The binder covers a largely aromatic surface of a JAB domain-containing protein from Paenibacillus. The site follows one face of a target helix, with charged residues toward its ends, and extends into a cluster of rings supplied by neighboring loops and strands.

Target sequence: MSLSLSYPNNEARTSITKAAYSMLLDYCGSILPNEACGVLAREKERHSIDIILPIRNIHPHPSDSFYFDPEEWTAACFSMEKNRQQLVGFFHSHPNTAAIPSNRDGEGFHFHSGFQYWIISLTDPSAPVVQPYRHQDGVFMPAQLVFA

Starting design, a 76-residue minibinder: MNEEYKRLLFERLKKMVKKLLEKIRIGVEYTGFGNPEKEFEKAKKFLVKLMVEEMKLKLGPEFDEEIEKFAKELLQ

Computed backbone of the complex, before any changes:
Amino acid sequence: MSLSLSYPNNEARTSITKAAYSMLLDYCGSILPNEACGVLAREKERHSIDIILPIRNIHPHPSDSFYFDPEEWTAACFSMEKNRQQLVGFFHSHPNTAAIPSNRDGEGFHFHSGFQYWIISLTDPSAPVVQPYRHQDGVFMPAQLVFA
Amino acid sequence: MNEEYKRLLFERLKKMVKKLLEKIRIGVEYTGFGNPEKEFEKAKKFLVKLMVEEMKLKLGPEFDEEIEKFAKELLQ
């Protein structure tokens, strides 16, 4: 039997500061039993995510779905531009399911390969599971989380 | 203060609005709920309101008519 397995060449690493990570988890926990959502950003000259911008979830069924408040999303975009912050990606939480994209997470969306999509599972709120993803050709690809 | 500077700033702010509209569409598409065209139009109206306030603050009243004209063009 020959070994033909190779590493994925585009397995990405993504970096976040400890302060931003703590803020992300605190926010997601504070929204339970609903899904939290928001923006991951960094200061222009930085390499790591160091800014979390929460966005209100206005989905009519917020315990298992999310939908950005358009006004808060717009204000976040405006704030990032004013403060010279770069959009890195988006996050949402799963209060009762694993940090794996659901069918809903993957359907009807336009995902861009240049952004990251983070899922935070809070099935055990004392031990959250955080999984970054990139999206390429209709597939969510796990990325390795690194602390700055 | 300097009118030439304010002219350059106005052009930069107009470019910023167009850049922000592109970013706003990305987030509307990420959430995927509702009617994305309708939700984008809501977000655009709010952005234009914020930008009109920002432009008036930075440019002063002599630019008010041009700012309002730009806003109308964006909203059709």

Binder helix 1 runs from target E81 past C77 and W73 to the cluster around F66, F68 and F90. The following binder loop lies by target Y67, and helix 2 covers target T74 and F78. All structures and binding effects described here come from computation, and none is an experimental observation. Substitutions always refer to the binder, and each mutant is made from and compared with the running best, initially the starting design.

## Mutant 1: Y30I

Y30I is expected to be a weaker binder. In helix 1, binder Y30 nestles among target F66, F68, F90, F111 and Y117 and hydrogen-bonds to H92. Isoleucine reaches only F90, which suggests that a shorter hydrophobic side chain cannot fill this aromatic pocket.

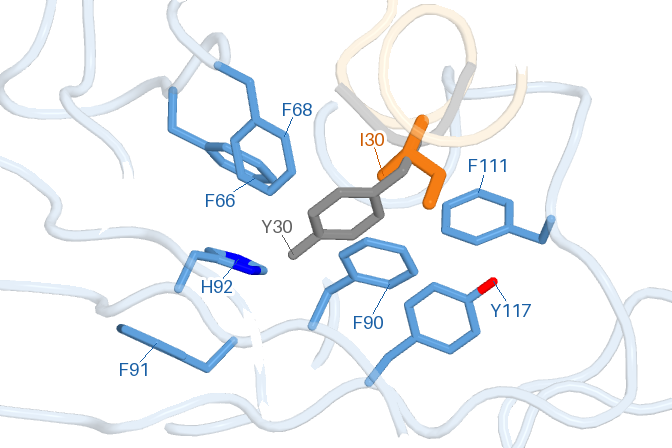
Y30I, with the old side chain in gray, the new one in orange and target residues, including F66, F68, F90 and H92, in blue. Here and below, any dashes link polar atoms that lie close in one sampled model; the text follows the consensus of the predictions, so the two can differ.

## Mutant 2: K15E

K15E is predicted to be tolerated, with essentially no change. Neither lysine nor glutamate at this helix 1 position keeps a lasting contact with the target, which probably explains why reversing the charge matters so little. The substitution is not carried forward.

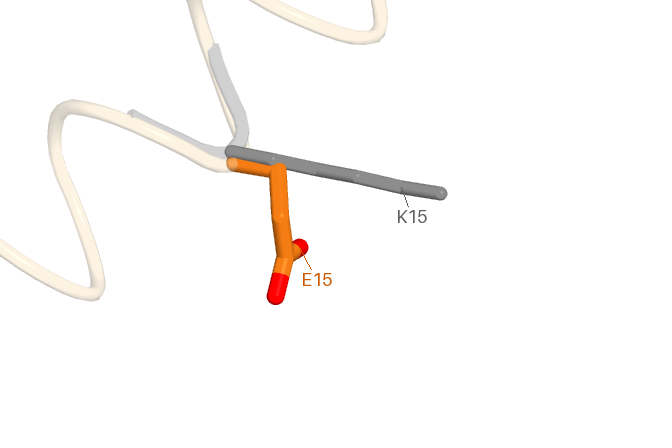
K15E, with no target residue near enough to be drawn.

## Mutant 3: K19A + F46M

The predicted effect of K19A + F46M is negative. Alanine removes the helix 1 salt bridge to target E81. In helix 2, methionine keeps the phenylalanine's contact with target E71 but exchanges T74 for P70. The missing charge pair, the missing ring or both could be responsible.

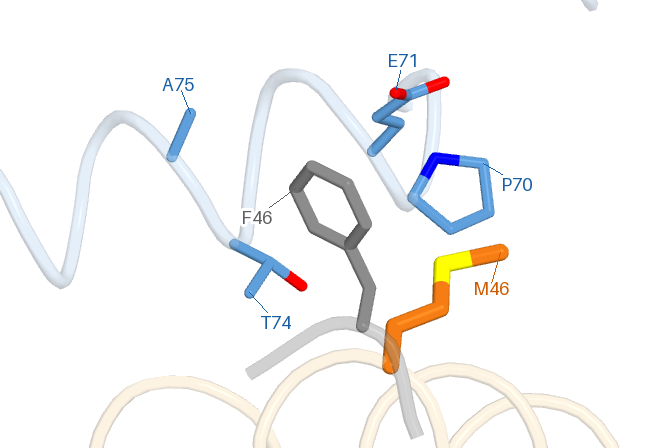
F46M beside target P70, E71, T74 and A75.

## Mutant 4: M16N

M16N is computed to be unfavorable. Binder M16 in helix 1 rests against target E81, which the shorter, polar asparagine hardly reaches. The salt bridge from binder E54 to target K82 also disappears, so methionine may help seat this end of the interface.

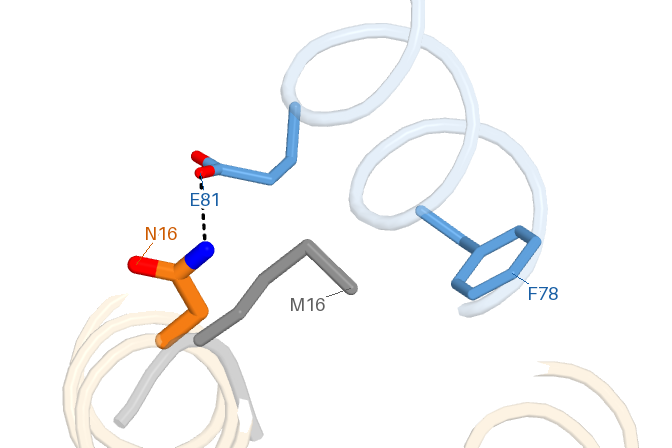
M16N near target F78 and E81.

## Mutant 5: K23F

The predicted effect of K23F is neutral, and the running best is unchanged. Binder K23 in helix 1 lies along target W73, C77 and L87, whereas phenylalanine meets target L5, L87 and F115. The lysine apparently serves mainly through its hydrocarbon stem, for which this ring offers comparable nonpolar contact.

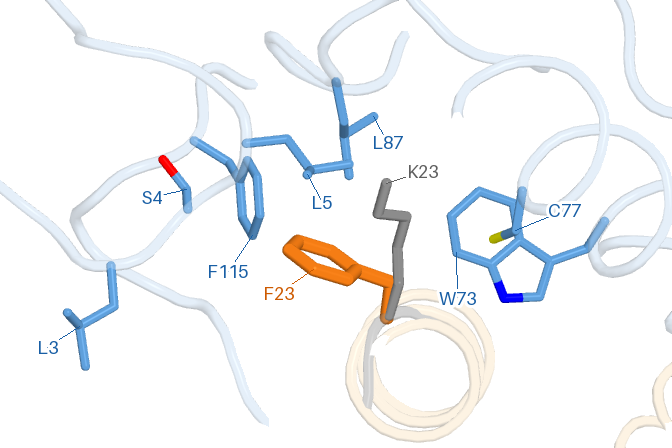
K23F among target L5, W73, C77, L87 and F115.

## Mutant 6: T31M

T31M gives a predicted loss. At the end of helix 1, binder T31 fits against target F66, Y67 and F68. Methionine gives up F66, and binder K23 parts from target L87. A long, flexible side chain may follow this target loop less closely than a compact one.

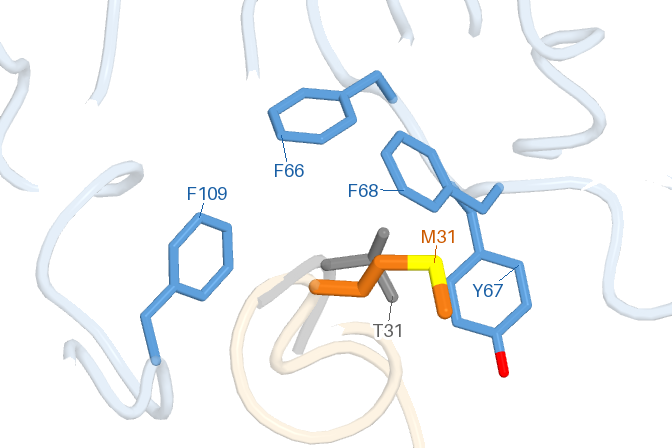
T31M beside target F66, Y67, F68 and F109.

## Mutant 7: K23H

K23H is predicted to be damaging. Histidine retains the lysine's contact with target L87 but leaves W73 and C77. Unlike phenylalanine, it finds no new partners, and its smaller, more polar ring is plausibly a poorer match for this nonpolar patch.

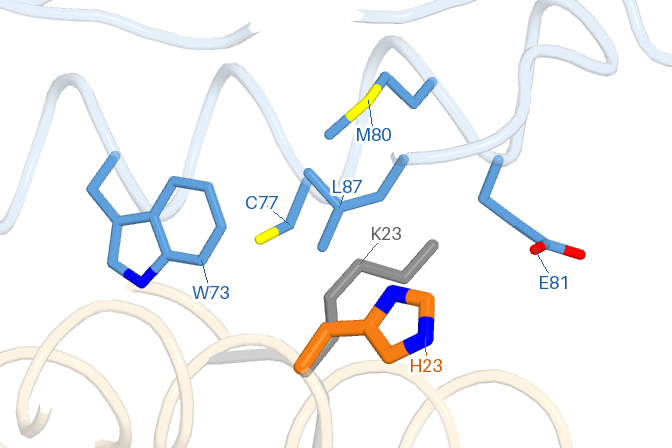
K23H near target W73, C77, E81 and L87.

## Mutant 8: F33R

F33R is expected to be a weaker binder. Binder F33, in the loop between the helices, leans on target H59, P60 and Y67. Arginine turns instead to target R104 and F109, hydrogen-bonding to the R104 backbone. These new interactions appear not to repay the loss of the ring's packing.

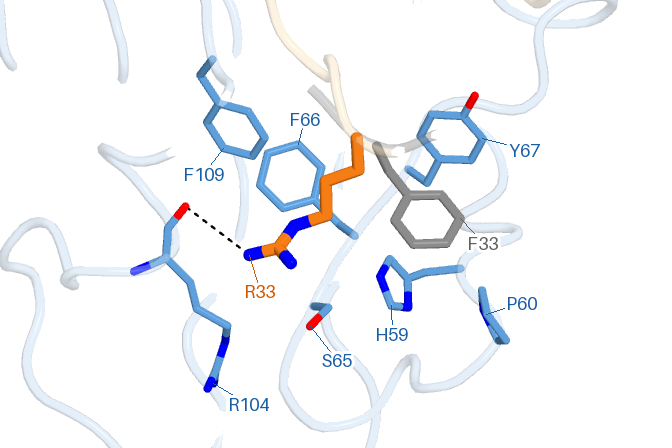
F33R with target H59, P60, Y67, R104 and F109.

## Mutant 9: K23Y + F33Y

K23Y + F33Y is computed to be unfavorable. Binder Y33 preserves the loop's contacts with target H59, P60 and Y67, but binder Y23 holds only target L87, losing W73 and C77. Binder L20 also separates from target E81, and binder I24 from target C77. The contacts point toward position 23, although neither substitution is tested alone.

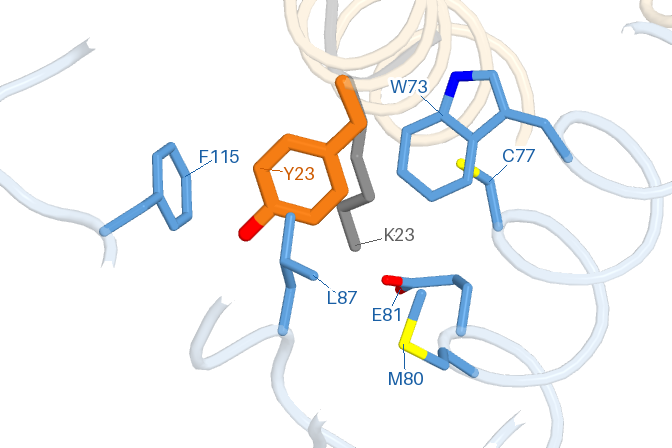
K23Y near target W73, C77, E81 and L87.

## Mutant 10: I26S + G32A

The predicted effect of I26S + G32A is negative. Binder I26 in helix 1 touches target F90, H112 and F115, and serine keeps only F115. Loop position 32 merely grazes target G108 and F109 as either glycine or alanine. Lost hydrophobic bulk at position 26 is a likely cause, though alanine could also restrict the loop backbone.

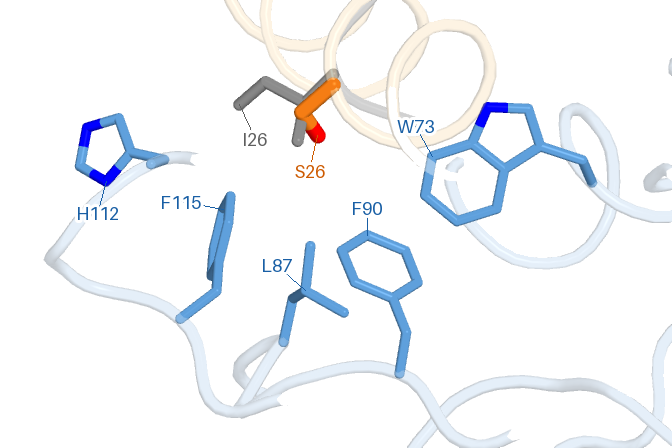
I26S among target W73, F90, H112 and F115.

## Mutant 11: T31I + F33L

T31I + F33L brings a large predicted loss. Isoleucine keeps target Y67 and F68 but loses F66, while leucine keeps target Y67 but loses H59 and P60. The hydrogen bond from binder Y30 to target H92 also breaks. Both substitutions seem to loosen the fit where helix 1 enters the loop, and their shares cannot be separated.

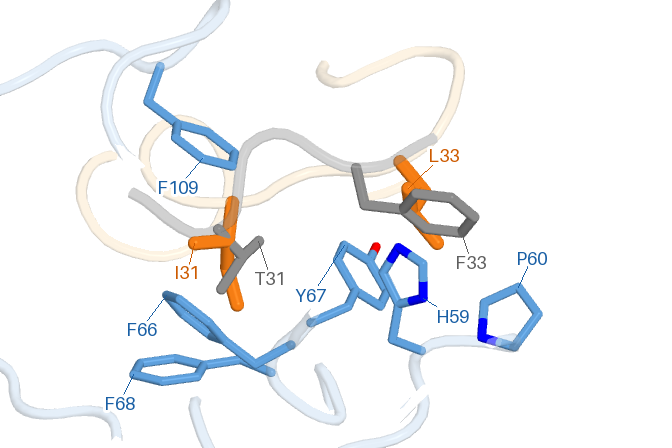
T31I + F33L with target H59, P60, F66, Y67 and F68.

## Mutant 12: L20F

L20F is predicted to be strongly damaging. Binder L20 in helix 1 sits against target C77, F78 and E81. Phenylalanine loses C77, as does binder I24, and the salt bridge from binder E54 to target K82 opens. The ring is probably too bulky for this space and displaces its neighbors from the target helix.

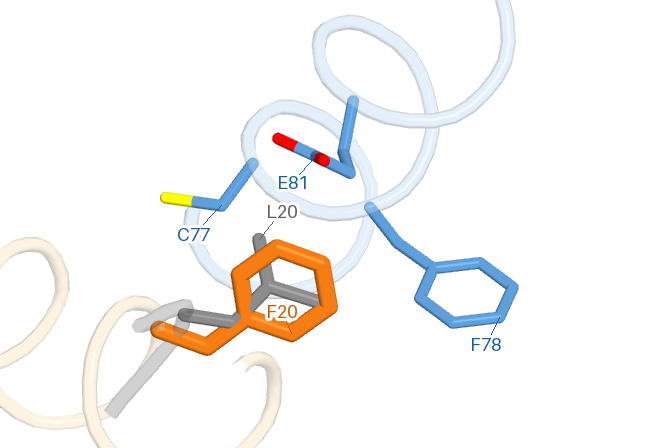
L20F against target C77, F78 and E81.

## Mutant 13: G34P

G34P is expected to be a stronger binder and becomes the running best. The loop glycine has no persistent target partner, whereas proline rests on target Y67. Binder F33 shifts from target H59 to I58 and P70. Proline may both add nonpolar contact and stiffen the loop. The predicted gain comes even though binder I26 leaves target F90 and binder Y30 loses its hydrogen bond to target H92.

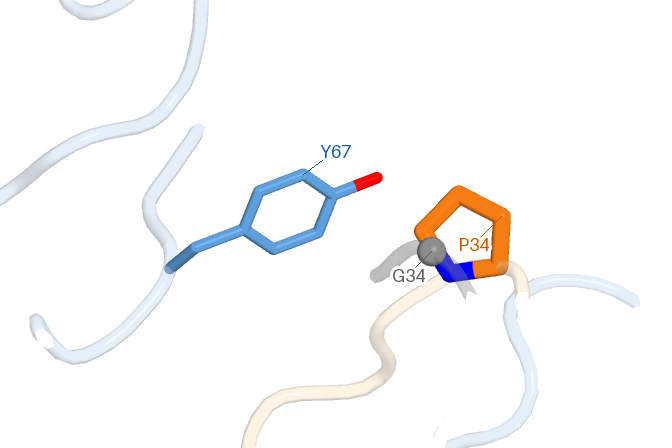
G34P beside target Y67.

## Mutant 14: V28I

V28I is computed to be favorable and joins G34P in the running best. In helix 1, valine only brushes target W73, while isoleucine settles against both P70 and W73. The extra carbon appears to fill a small gap while preserving the branched, nonpolar character of the side chain.

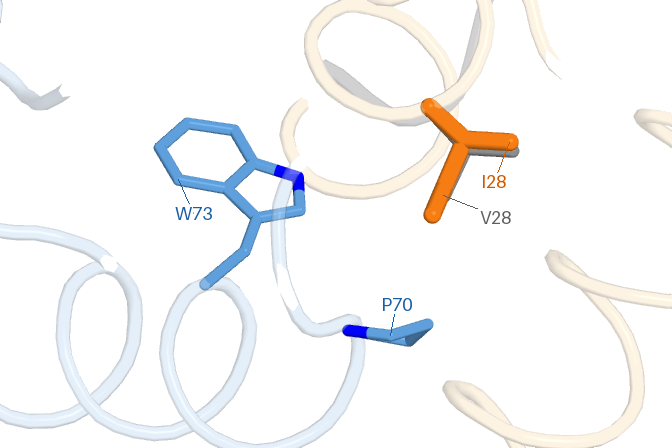
V28I beside target P70 and W73.

## Mutant 15: A43L

The predicted effect of A43L is strongly negative. Binder A43 in helix 2 lies just within reach of target P70 and T74. Leucine presses on P70, and binder K23 leaves target W73, C77 and L87. Polar interactions appear, including a salt bridge from binder K23 to target E81, but do not compensate. The larger side chain may act as a wedge that shifts the binder.

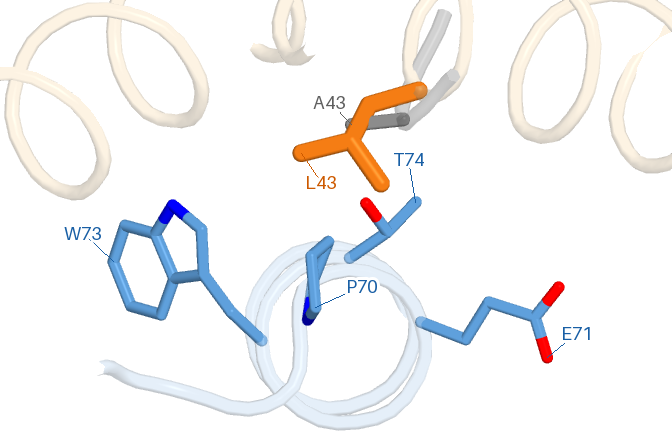
A43L near target P70, E71, W73 and T74.

## Mutant 16: K23I + T31V

K23I + T31V is predicted to be advantageous, and both substitutions enter the running best. Isoleucine keeps target W73 but loses C77 and L87, while valine retains the threonine's contacts with target F66, Y67 and F68. The contacts alone do not explain the improvement. Nonpolar side chains may be easier to bury here than an amine and a hydroxyl, but neither substitution can be credited individually.

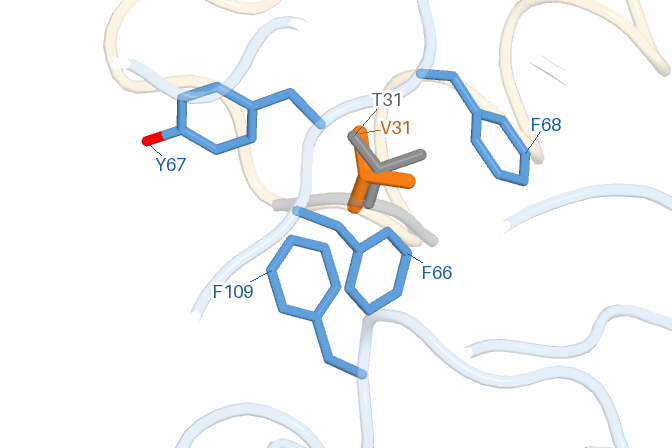
T31V beside target F66, Y67, F68 and F109.

## Mutant 17: I24Y

I24Y is expected to be a much weaker binder. Binder I24 in helix 1 lies against target T74 and C77, and its backbone hydrogen-bonds to target W73. With tyrosine, the modelled arrangement is too uncertain to assign contacts. A large ring may simply not fit where the helices approach so closely.

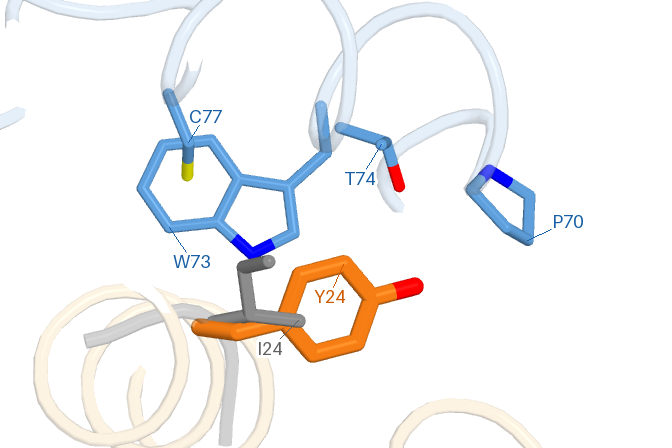
I24Y with target P70, W73, T74 and C77.

## Mutant 18: I24Q + F46Y

I24Q + F46Y is computed to be highly unfavorable. Glutamine keeps the backbone hydrogen bond to target W73 but replaces nonpolar contact with target T74 and C77 by a hydrogen bond to T74. Binder Y46 meets target E71 and T74 as phenylalanine does. Burying an amide at position 24 is a plausible cost, though the added hydroxyl at position 46 may contribute.

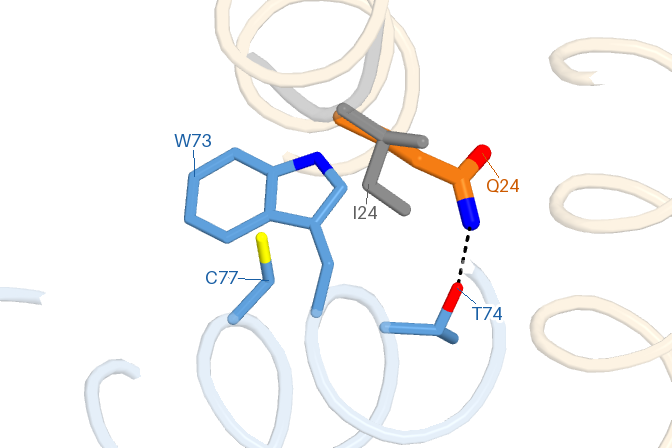
I24Q beside target W73, T74 and C77.

## Mutant 19: G27I + V31Y

G27I + V31Y gives a large predicted loss. Binder G27 in helix 1 skims target F68 and W73, whereas isoleucine engages W73 and F90. Tyrosine at binder position 31 keeps target F66 and F68 and exchanges Y67 for F90 and F109. Meanwhile, target W73 loses both its hydrogen bond with the binder I24 backbone and its contact with binder I28. Bulk at either substituted position may pry helix 1 from its seat.

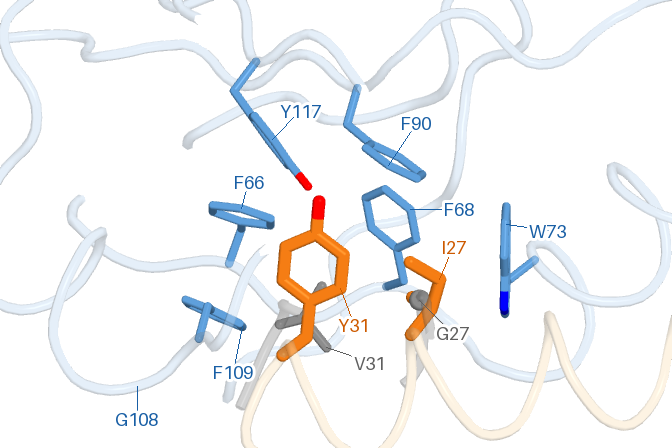
G27I + V31Y among target F66, F68, W73, F90 and F109.

## Final design and preferences of the site

The overall best design is mutant 16, which carries K23I + V28I + T31V + G34P. It is expected to be a much stronger binder than the starting design, and its interface is modelled with confidence.

Final sequence: MNEEYKRLLFERLKKMVKKLLEIIRIGIEYVGFPNPEKEFEKAKKFLVKLMVEEMKLKLGPEFDEEIEKFAKELLQ

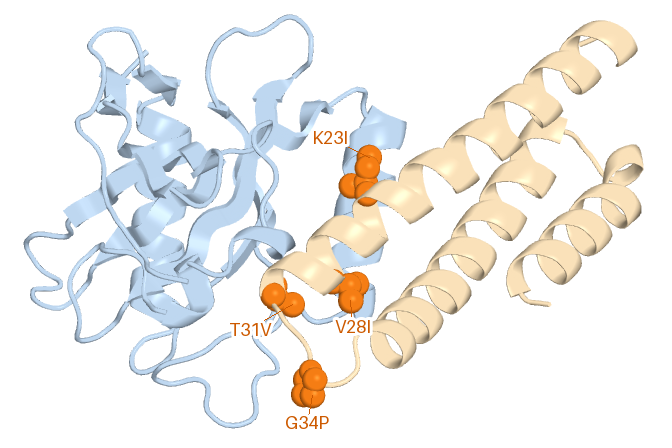
The final complex, with the target in pale blue, the binder in pale orange and the side chains that differ from the start as orange spheres.

The predictions favor a closely fitted, mostly nonpolar helix 1. Binder L20, I24 and I28 supply medium-sized aliphatic side chains along the target helix, binder I26 covers target H112 and F115, and binder Y30 fills the aromatic pocket, where its ring appears more important than its hydrogen bond. Binder position 31 suits a compact residue spanning target F66, Y67 and F68. Valine there is favorable together with isoleucine at position 23, which also tolerates phenylalanine. In the loop, the predictions favor binder F33 and P34 around target Y67. At the other end, binder M16 and K19 meet target E81, while helix 2 retains F46, L47, L50 and M51 over target T74 and F78, and binder E54 pairs with target K82.

The predictions most strongly disfavor large side chains at binder positions 20, 24 and 43, and added bulk at positions 27 and 31 together. They also argue against isoleucine at 30, methionine at 31, arginine at 33, asparagine at 16 and histidine at 23. Polar residues at 24 and 26 and loss of the charge at 19 look unfavorable too, although that evidence comes only from paired substitutions.